# A helical minibinder for a Pedobacter mobilization protein

The binder covered a largely helical surface of a mobilization protein from Pedobacter, where exposed hydrophobic side chains lay among polar and charged ones. The target sequence used may represent a single domain.

Target sequence: MEGRKKQIGRPHLKNGKRTRKISVRFSEEEFSSIASLEKLLGLKRTDIIRKRVLEVNVQLVFDGRSVLASIDQIGLELSRTGNNINQLARYANILNKQRVLSPVIFTRYNKELDKHSLLLKSLNMEIRRMLRLMGS

Starting binder, 94 residues: MEEIFEEFVDALKELNELIKELVKSLEKGEPDYKSIKEVIKKLAKVLKIGAKLIEYDSDDFGEMKDYYEQLKKLAMLLLKLLEKIQKEKKKKKK

Folding the sequences together gives this model.
Amino acid sequence: MEGRKKQIGRPHLKNGKRTRKISVRFSEEEFSSIASLEKLLGLKRTDIIRKRVLEVNVQLVFDGRSVLASIDQIGLELSRTGNNINQLARYANILNKQRVLSPVIFTRYNKELDKHSLLLKSLNMEIRRMLRLMGS
Amino acid sequence: MEEIFEEFVDALKELNELIKELVKSLEKGEPDYKSIKEVIKKLAKVLKIGAKLIEYDSDDFGEMKDYYEQLKKLAMLLLKLLEKIQKEKKKKKK
Repeated sequence: MEGRKKQIGRPHLKNGKRTRKISVRFSEEEFSSIASLEKLLGLKRTDIIRKRVLEVNVQLVFDGRSVLASIDQIGLELSRTGNNINQLARYANILNKQRVLSPVIFTRYNKELDKHSLLLKSLNMEIRRMLRLMGS
Repeated sequence: MEEIFEEFVDALKELNELIKELVKSLEKGEPDYKSIKEVIKKLAKVLKIGAKLIEYDSDDFGEMKDYYEQLKKLAMLLLKLLEKIQKEKKKKKK
């Protein structure tokens, strides 16, 4: 399921002498990151990619919009981190089966993972609420 | 290995407590500079201990790799947020 959210959907050329094209493929995670930046920065994805690749003039303008972009990026990374909690559980299970961890440490870890997952979701909810209030 | 992993668990617990404080400050409607700074400090500790786990157990680390990389990104984003808050305070006149 590609991200059809708020996509511009068509190529367009900026003013000037841009006559060469490069095609690239992105993973779903990479594409989602680009789509989030497009929405937050109010820039087209081609402009974001161009600025990031060229680096010659990449100066993040620190203003109200830039703060909102930073906050949404944090929300995106929180969501990604939350999706990776299972990786932490799987690693501990491997160590436990190998008898590397005492049952006490294994139990403490799983308890903290449950808290971590809930807290990351709560933080993300507050971040999204803040974006709605600020981006009105 | 177990000693390093226990350090990781302790650091994760401390991080959870600080994230909880940050969530509470956001519920009040204002970013708390102190709470953000403390979360960043504990993220750095978790990342340092995670690096020890990577060096010790690179064969099985793949199960934590994405989480570790996402924490690194989160720490960097929080640092950038602190910088932007300072600039915004300088612009605002109260």

The binder's first helix ran along the target from V100 to M130, while its third followed the stretch from S66 to Q98. All structures and changes in binding described here came from computation, not experiment. Each mutant was compared with the parent sequence, meaning the best design up to that point. Substitutions always refer to the binder.

## 1. F5R and Y67E

Binder F5 sat among target Y91, L95, L101, I105 and Y109. Binder Y67 touched target T81 and L88 and hydrogen-bonded to H116 and, through backbone, Q87. The result was a large predicted loss, and the mutant could not be placed reliably on the target. Putting charges into these partly or wholly hydrophobic sites was probably costly, though either substitution could have been responsible.

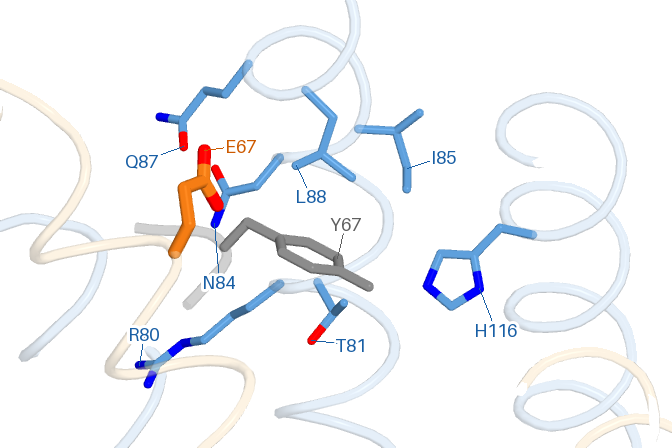
Y67E is overlaid on the parent pose near target T81, Q87, L88 and H116, with the old side chain gray, the new one orange and target residues blue. In every panel, a dashed line is a polar contact in that particular model; the description keeps to bonds found in a majority of the models.

## 2. E69R and L79K

Neither E69 nor L79, in the binder's third helix, had a lasting contact with the target. Predicted binding was essentially unchanged. The new side chains also stayed clear of the target, which probably explained why the added positive charge mattered so little.

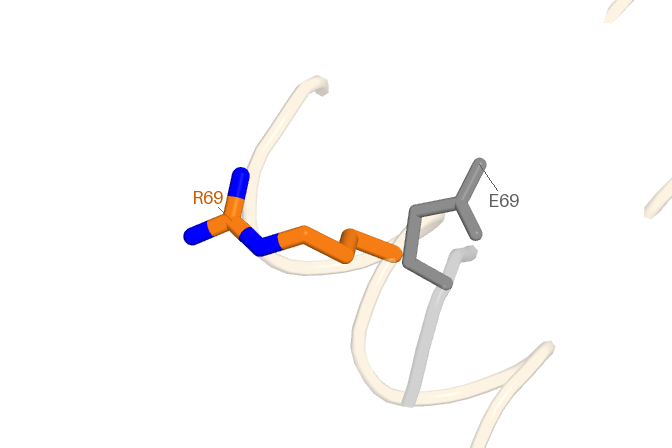
E69R is shown, with no target residue near enough to draw.

## 3. N16Q and E27D

Binder N16 hydrogen-bonded to target H116 and to both the side chain and backbone of E112. Binder E27 lay against the like-charged target E126 and had a backbone hydrogen bond with R129. Together, the substitutions were predicted to weaken binding severely, and no trustworthy pose emerged. Glutamine's extra methylene may have pushed the amide out of register with its partners, but a role for E27D could not be excluded.

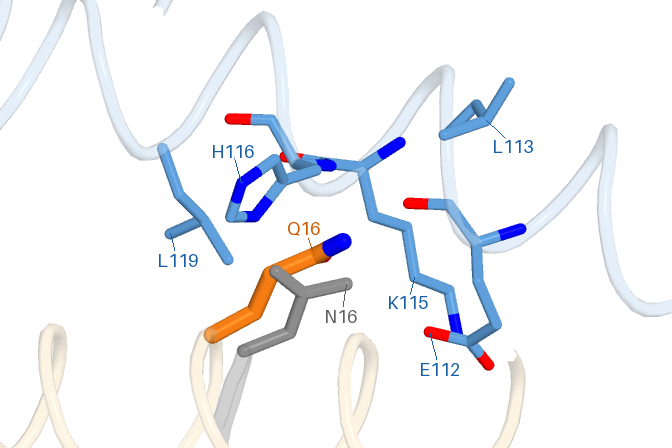
N16Q is overlaid on the parent pose beside target E112, K115, H116 and L119.

## 4. K13S and K41D

Binder K13 rested against target E112, while K41, in the second helix, had no regular partner. The mutant showed neither a predicted gain nor a loss. Binder S13 hydrogen-bonded to target E112, and D41 remained uninvolved. The pose shifted and hydrogen bonds to target Y91 and Q98 disappeared, perhaps offsetting the new one.

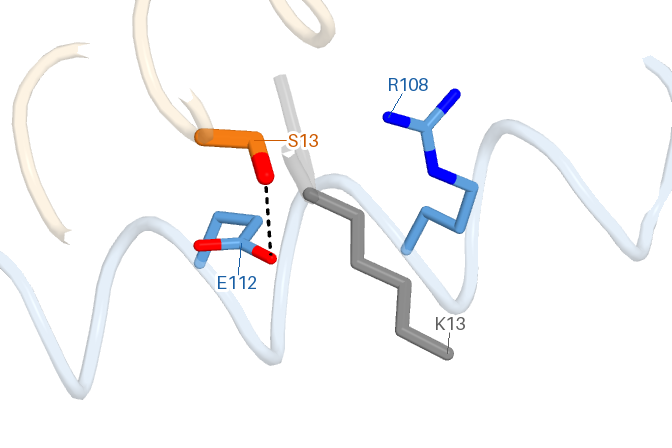
K13S is shown with target R108 and E112.

## 5. L74F

Binder L74, in the third helix, touched target L78. Replacing it with phenylalanine left predicted binding about level. In a shifted pose, the ring met target L120, L123 and I127 instead, while hydrogen bonds to Y91 and Q98 were lost. The larger side chain seemed to exchange one set of contacts for another.

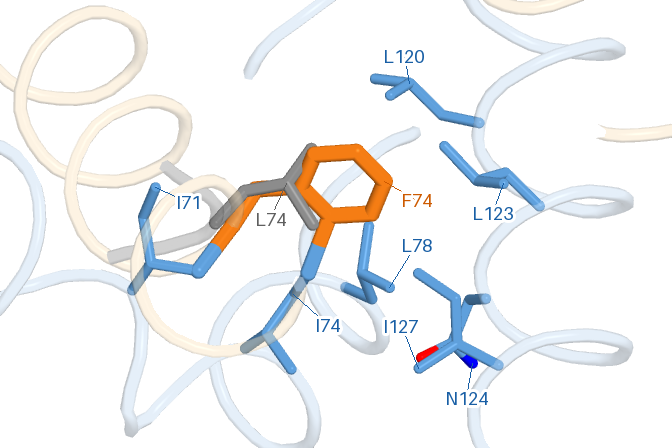
L74F is shown with target L78, L120, L123 and I127, the old binder overlaid on the new pose.

## 6. F8Y and K20E

In the binder's first helix, F8 leaned on target Y109 and K20 on target L119. No appreciable change in binding was predicted. Both replacements kept those partners despite a shift in pose. Tyrosine preserved the aromatic ring, and the contact at position 20 probably depended more on the side chain's carbon stem than on its charge.

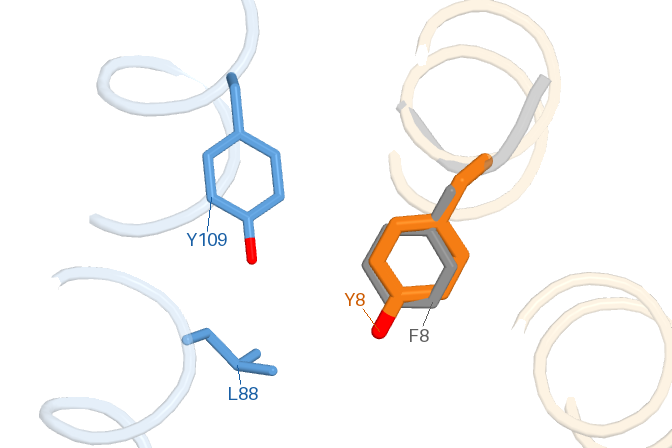
F8Y is shown with target L88 and Y109, the old binder overlaid on the new pose.

## 7. E2Q and V9T

Binder E2 hydrogen-bonded to target S102 and touched L101 and I105; binder V9 met target R108 and Y109. This mutant was predicted to bind about as well as the parent sequence. The pose moved, with Q2 bonding to the backbone of target V100 and T9 lying against target R108 and E112. Both replacements resembled the originals in shape, which may have helped them find nearby partners.

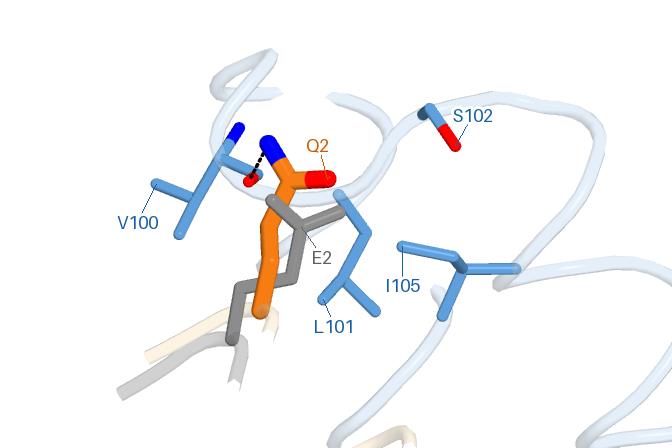
E2Q is shown with target V100, L101, S102 and I105, the old binder overlaid on the new pose.

## 8. D60Y and L77S

Binder D60 touched target Y91 and hydrogen-bonded to Q98, while binder L77 spanned target Q73, I74 and E77. The pair made little difference to predicted binding. Y60 kept the aspartate's partners and added target I94, whereas S77 retained only target I74. Extra packing at one site may have balanced its loss at the other.

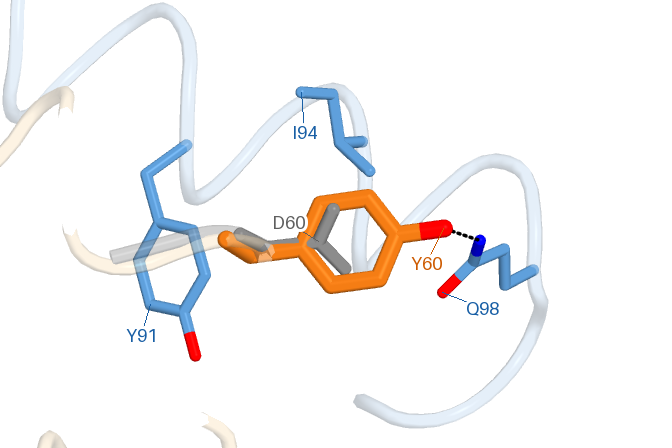
D60Y is shown with target Y91, I94 and Q98, the old binder overlaid on the new pose.

## 9. Y67F and L81E

Binder Y67 bridged target T81, L88 and H116, and binder L81 lay against target I71 and I74. A large predicted loss followed. In the altered pose, F67 touched target N84 and L88 but lacked the hydroxyl to bond with H116. E81 left the isoleucines and hydrogen-bonded to target S70. Both the missing hydroxyl and a charge beside a hydrophobic patch were plausible causes.

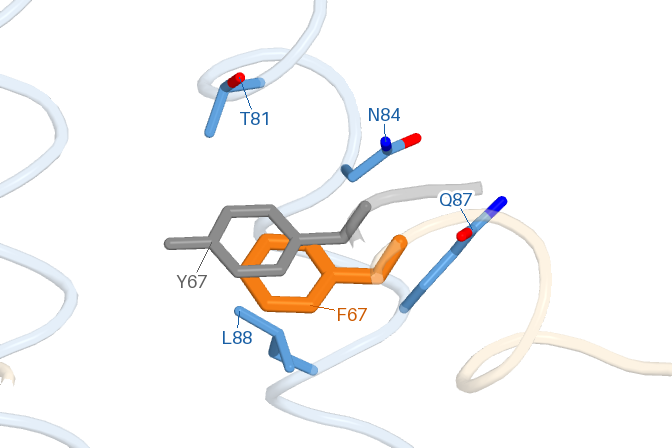
Y67F is shown with target T81, N84, Q87 and L88, the old binder overlaid on the new pose.

## 10. Q70D

Binder Q70, a helical turn from Y67, touched target R80 and T81. Aspartate here was predicted to strengthen binding. D70 kept both contacts and added a hydrogen bond to target N84, while binder P31 gained contact with target S36 and K39. The short carboxylate side chain probably suited N84 and the positive neighborhood of R80 well enough to outweigh its closeness to target E77. This mutant became the parent sequence.

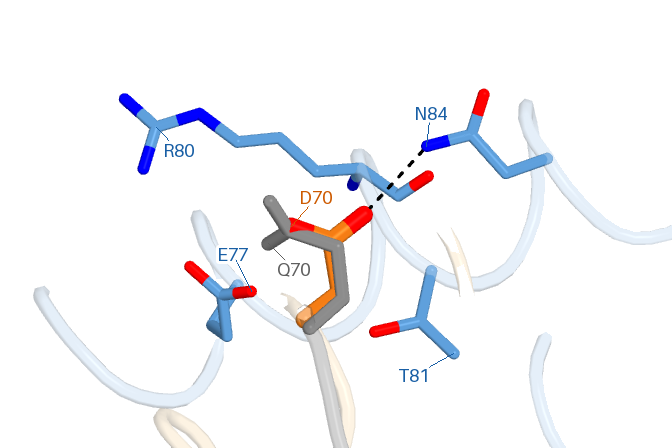
Q70D is shown with target E77, R80, T81 and N84, the old binder overlaid on the new pose.

## 11. Y67V

In the new parent sequence, binder Y67 touched target N84 as well as T81 and L88, and still bonded to Q87 and H116. Valine alone was predicted to weaken binding greatly. The pose shifted, leaving V67 against only target N84 and Q87. This isolated the importance of the tyrosine, whose reach and hydrogen bond to target H116 a short, nonpolar side chain presumably could not replace.

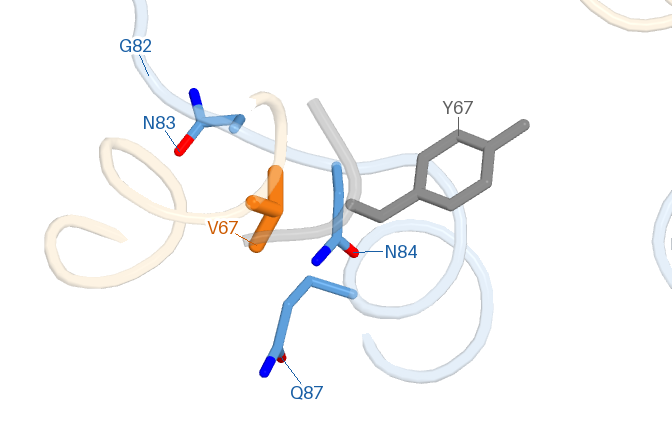
Y67V is shown with target N83, N84 and Q87, the old binder overlaid on the new pose.

## 12. M64F

Binder M64 fitted against target Q87, L88 and Y91. Phenylalanine brought a predicted loss. Of those partners it kept only L88, and as the pose moved, binder F5 also lost target Y91. A flexible methionine apparently followed this surface better than a rigid ring.

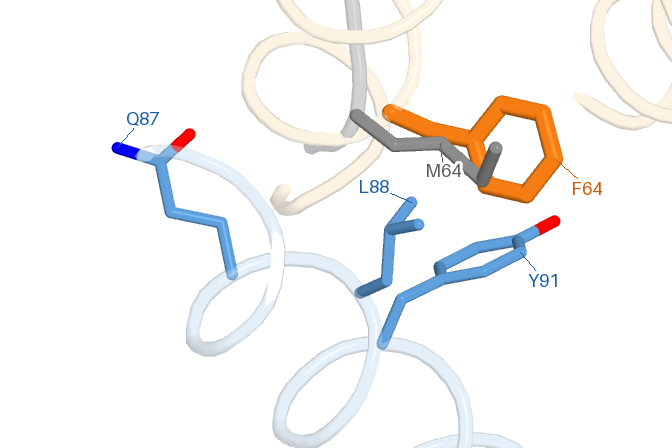
M64F is shown with target Q87, L88 and Y91.

## 13. D10Y and K28H

Binder D10 formed a salt bridge with target R108, and binder K28 only grazed target S32. The substitutions were predicted to weaken binding. Neither new residue held a contact with the target. Losing the salt bridge was the likelier cause, although the two were not tested separately.

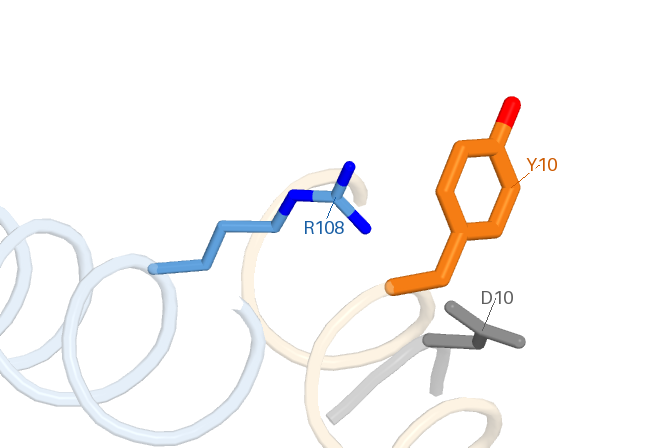
D10Y is shown with target R108.

## 14. L12V and E88A

Binder L12 lay against target E112 and H116, while binder E88 sat close to the like-charged target D63. This combination gave a predicted loss. V12 scarcely reached target E112, and A88 had no persistent contact. Since removing a repulsive charge would ordinarily be harmless, the shortened side chain at position 12 was the stronger suspect.

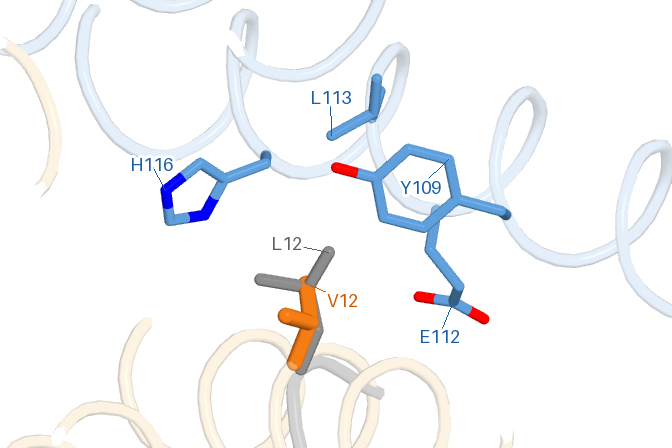
L12V is shown with target Y109, E112, L113 and H116.

## 15. V23I and L78Q

Binder V23 touched target S122 and L123, and binder L78 touched target I74. The mutant was predicted to bind more weakly. I23 added target L119 and Q78 still met target I74, so the local contacts did not explain the loss. A polar amide may have suited the isoleucine poorly, or the bulkier I23 may have disturbed the neighboring binder loop, where P31 lost target S36 and K39.

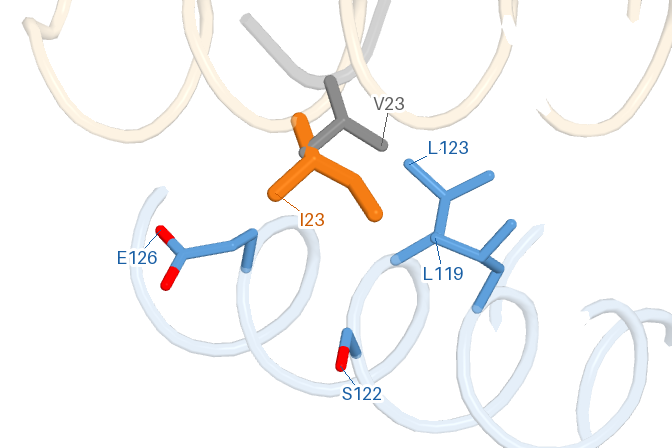
V23I is shown with target L119, S122, L123 and E126.

## 16. E27R and E88A

Both binder glutamates faced negative charges: E27 lay by target E126, and E88 by target D63. Predicted binding stayed much the same. R27 formed a salt bridge with target E126 and kept the position's backbone hydrogen bond with S32, while A88 touched target D63. The contacts did not reveal why better charge matching brought no gain, and neither substitution was carried forward from this mutant.

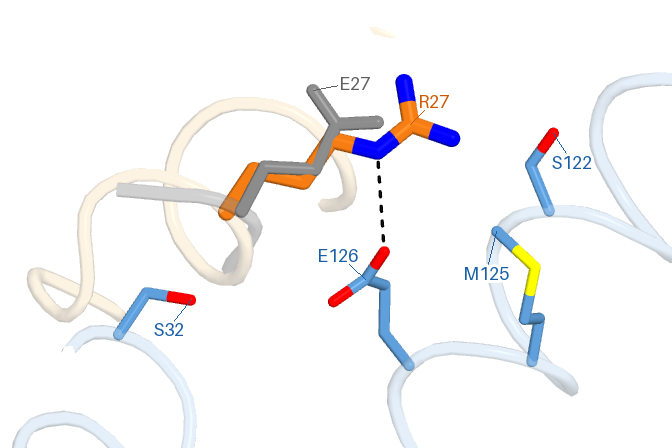
E27R is shown with target S32, S122, M125 and E126.

## 17. E27R and M76T

Binder E27, beside target E126, was again replaced, this time along with M76, which had no consistent target contact. The outcome was a predicted gain. R27 again formed the salt bridge, T76 stayed off the interface, and binder L74 and L81 picked up target E77 and S70, respectively. Turning repulsion into attraction plausibly helped, but E27R had given no gain alongside E88A, so the credit belonged to the pair. Both substitutions entered the parent sequence.

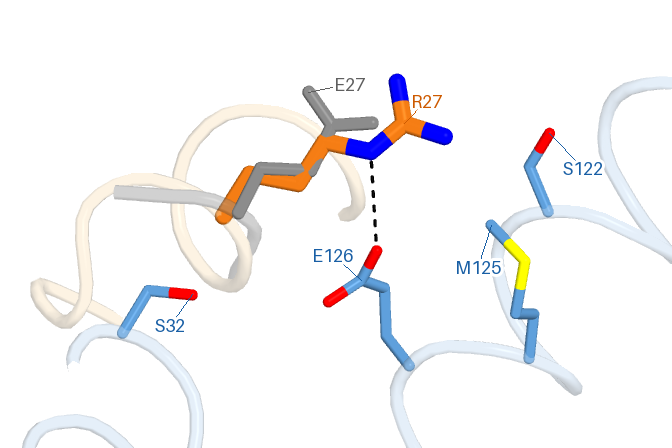
E27R is shown with target S32, S122, M125 and E126.

## 18. I19M and Y67M

Binder I19 rested on target L119 and L123, while binder Y67 linked target T81, N84, Q87, L88 and H116. Two methionines were predicted to weaken binding sharply. The pose shifted, and although M19 added target H116 and L120, M67 merely brushed target N84. Losing the tyrosine was the probable cause, consistent with every other substitution at that position.

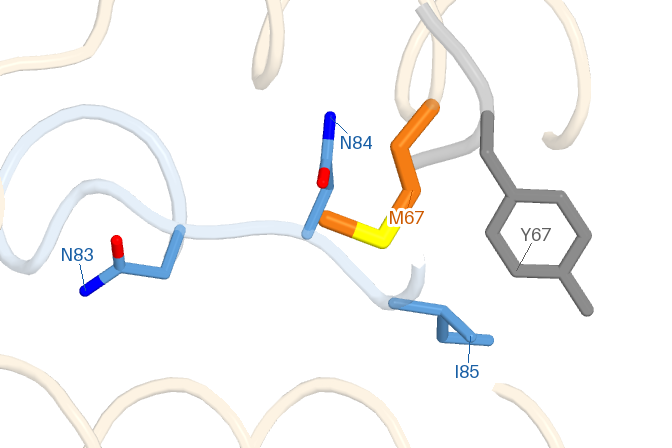
Y67M is shown with target N83, N84 and I85, the old binder overlaid on the new pose.

## The resulting design and what the target favored

The best design was mutant 17, carrying E27R, Q70D and M76T. It showed a large predicted gain over the starting binder, and its interface was modelled with confidence.

Final sequence: MEEIFEEFVDALKELNELIKELVKSLRKGEPDYKSIKEVIKKLAKVLKIGAKLIEYDSDDFGEMKDYYEDLKKLATLLLKLLEKIQKEKKKKKK

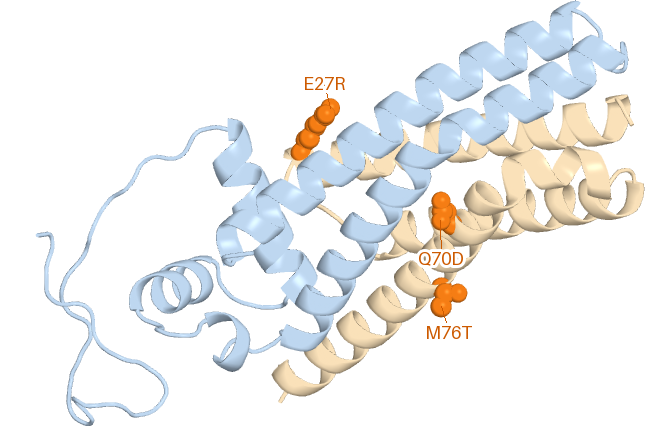
The whole final complex is shown with the target pale blue, the binder pale orange and the side chains that differ from the start as orange spheres.

The predictions most clearly favored tyrosine at binder position 67, reaching across target T81 and L88 to hydrogen-bond with H116. Nearby, they favored a flexible methionine at 64 against target Q87, L88 and Y91, and aspartate at 70 beside target R80 and N84.

Evidence from paired substitutions was less certain. It supported keeping binder F5 in the hydrophobic cluster around target L101, D10 opposite target R108, L12 and N16 against target E112 and H116, and leucines at 78 and 81 over target I74. Arginine at 27, facing target E126, was favored in combination with threonine at 76. Binder positions 2, 8, 9, 13, 20, 60, 74 and 77 tolerated the substitutions tried, as did those at 41, 69 and 79, away from the interface.

The predictions argued against replacing binder Y67, placing a rigid ring at 64, lengthening N16, shortening L12, or putting charged or polar groups at 5, 78 and 81. New contacts alone did not ensure a predicted gain, particularly when the pose shifted and existing ones were lost.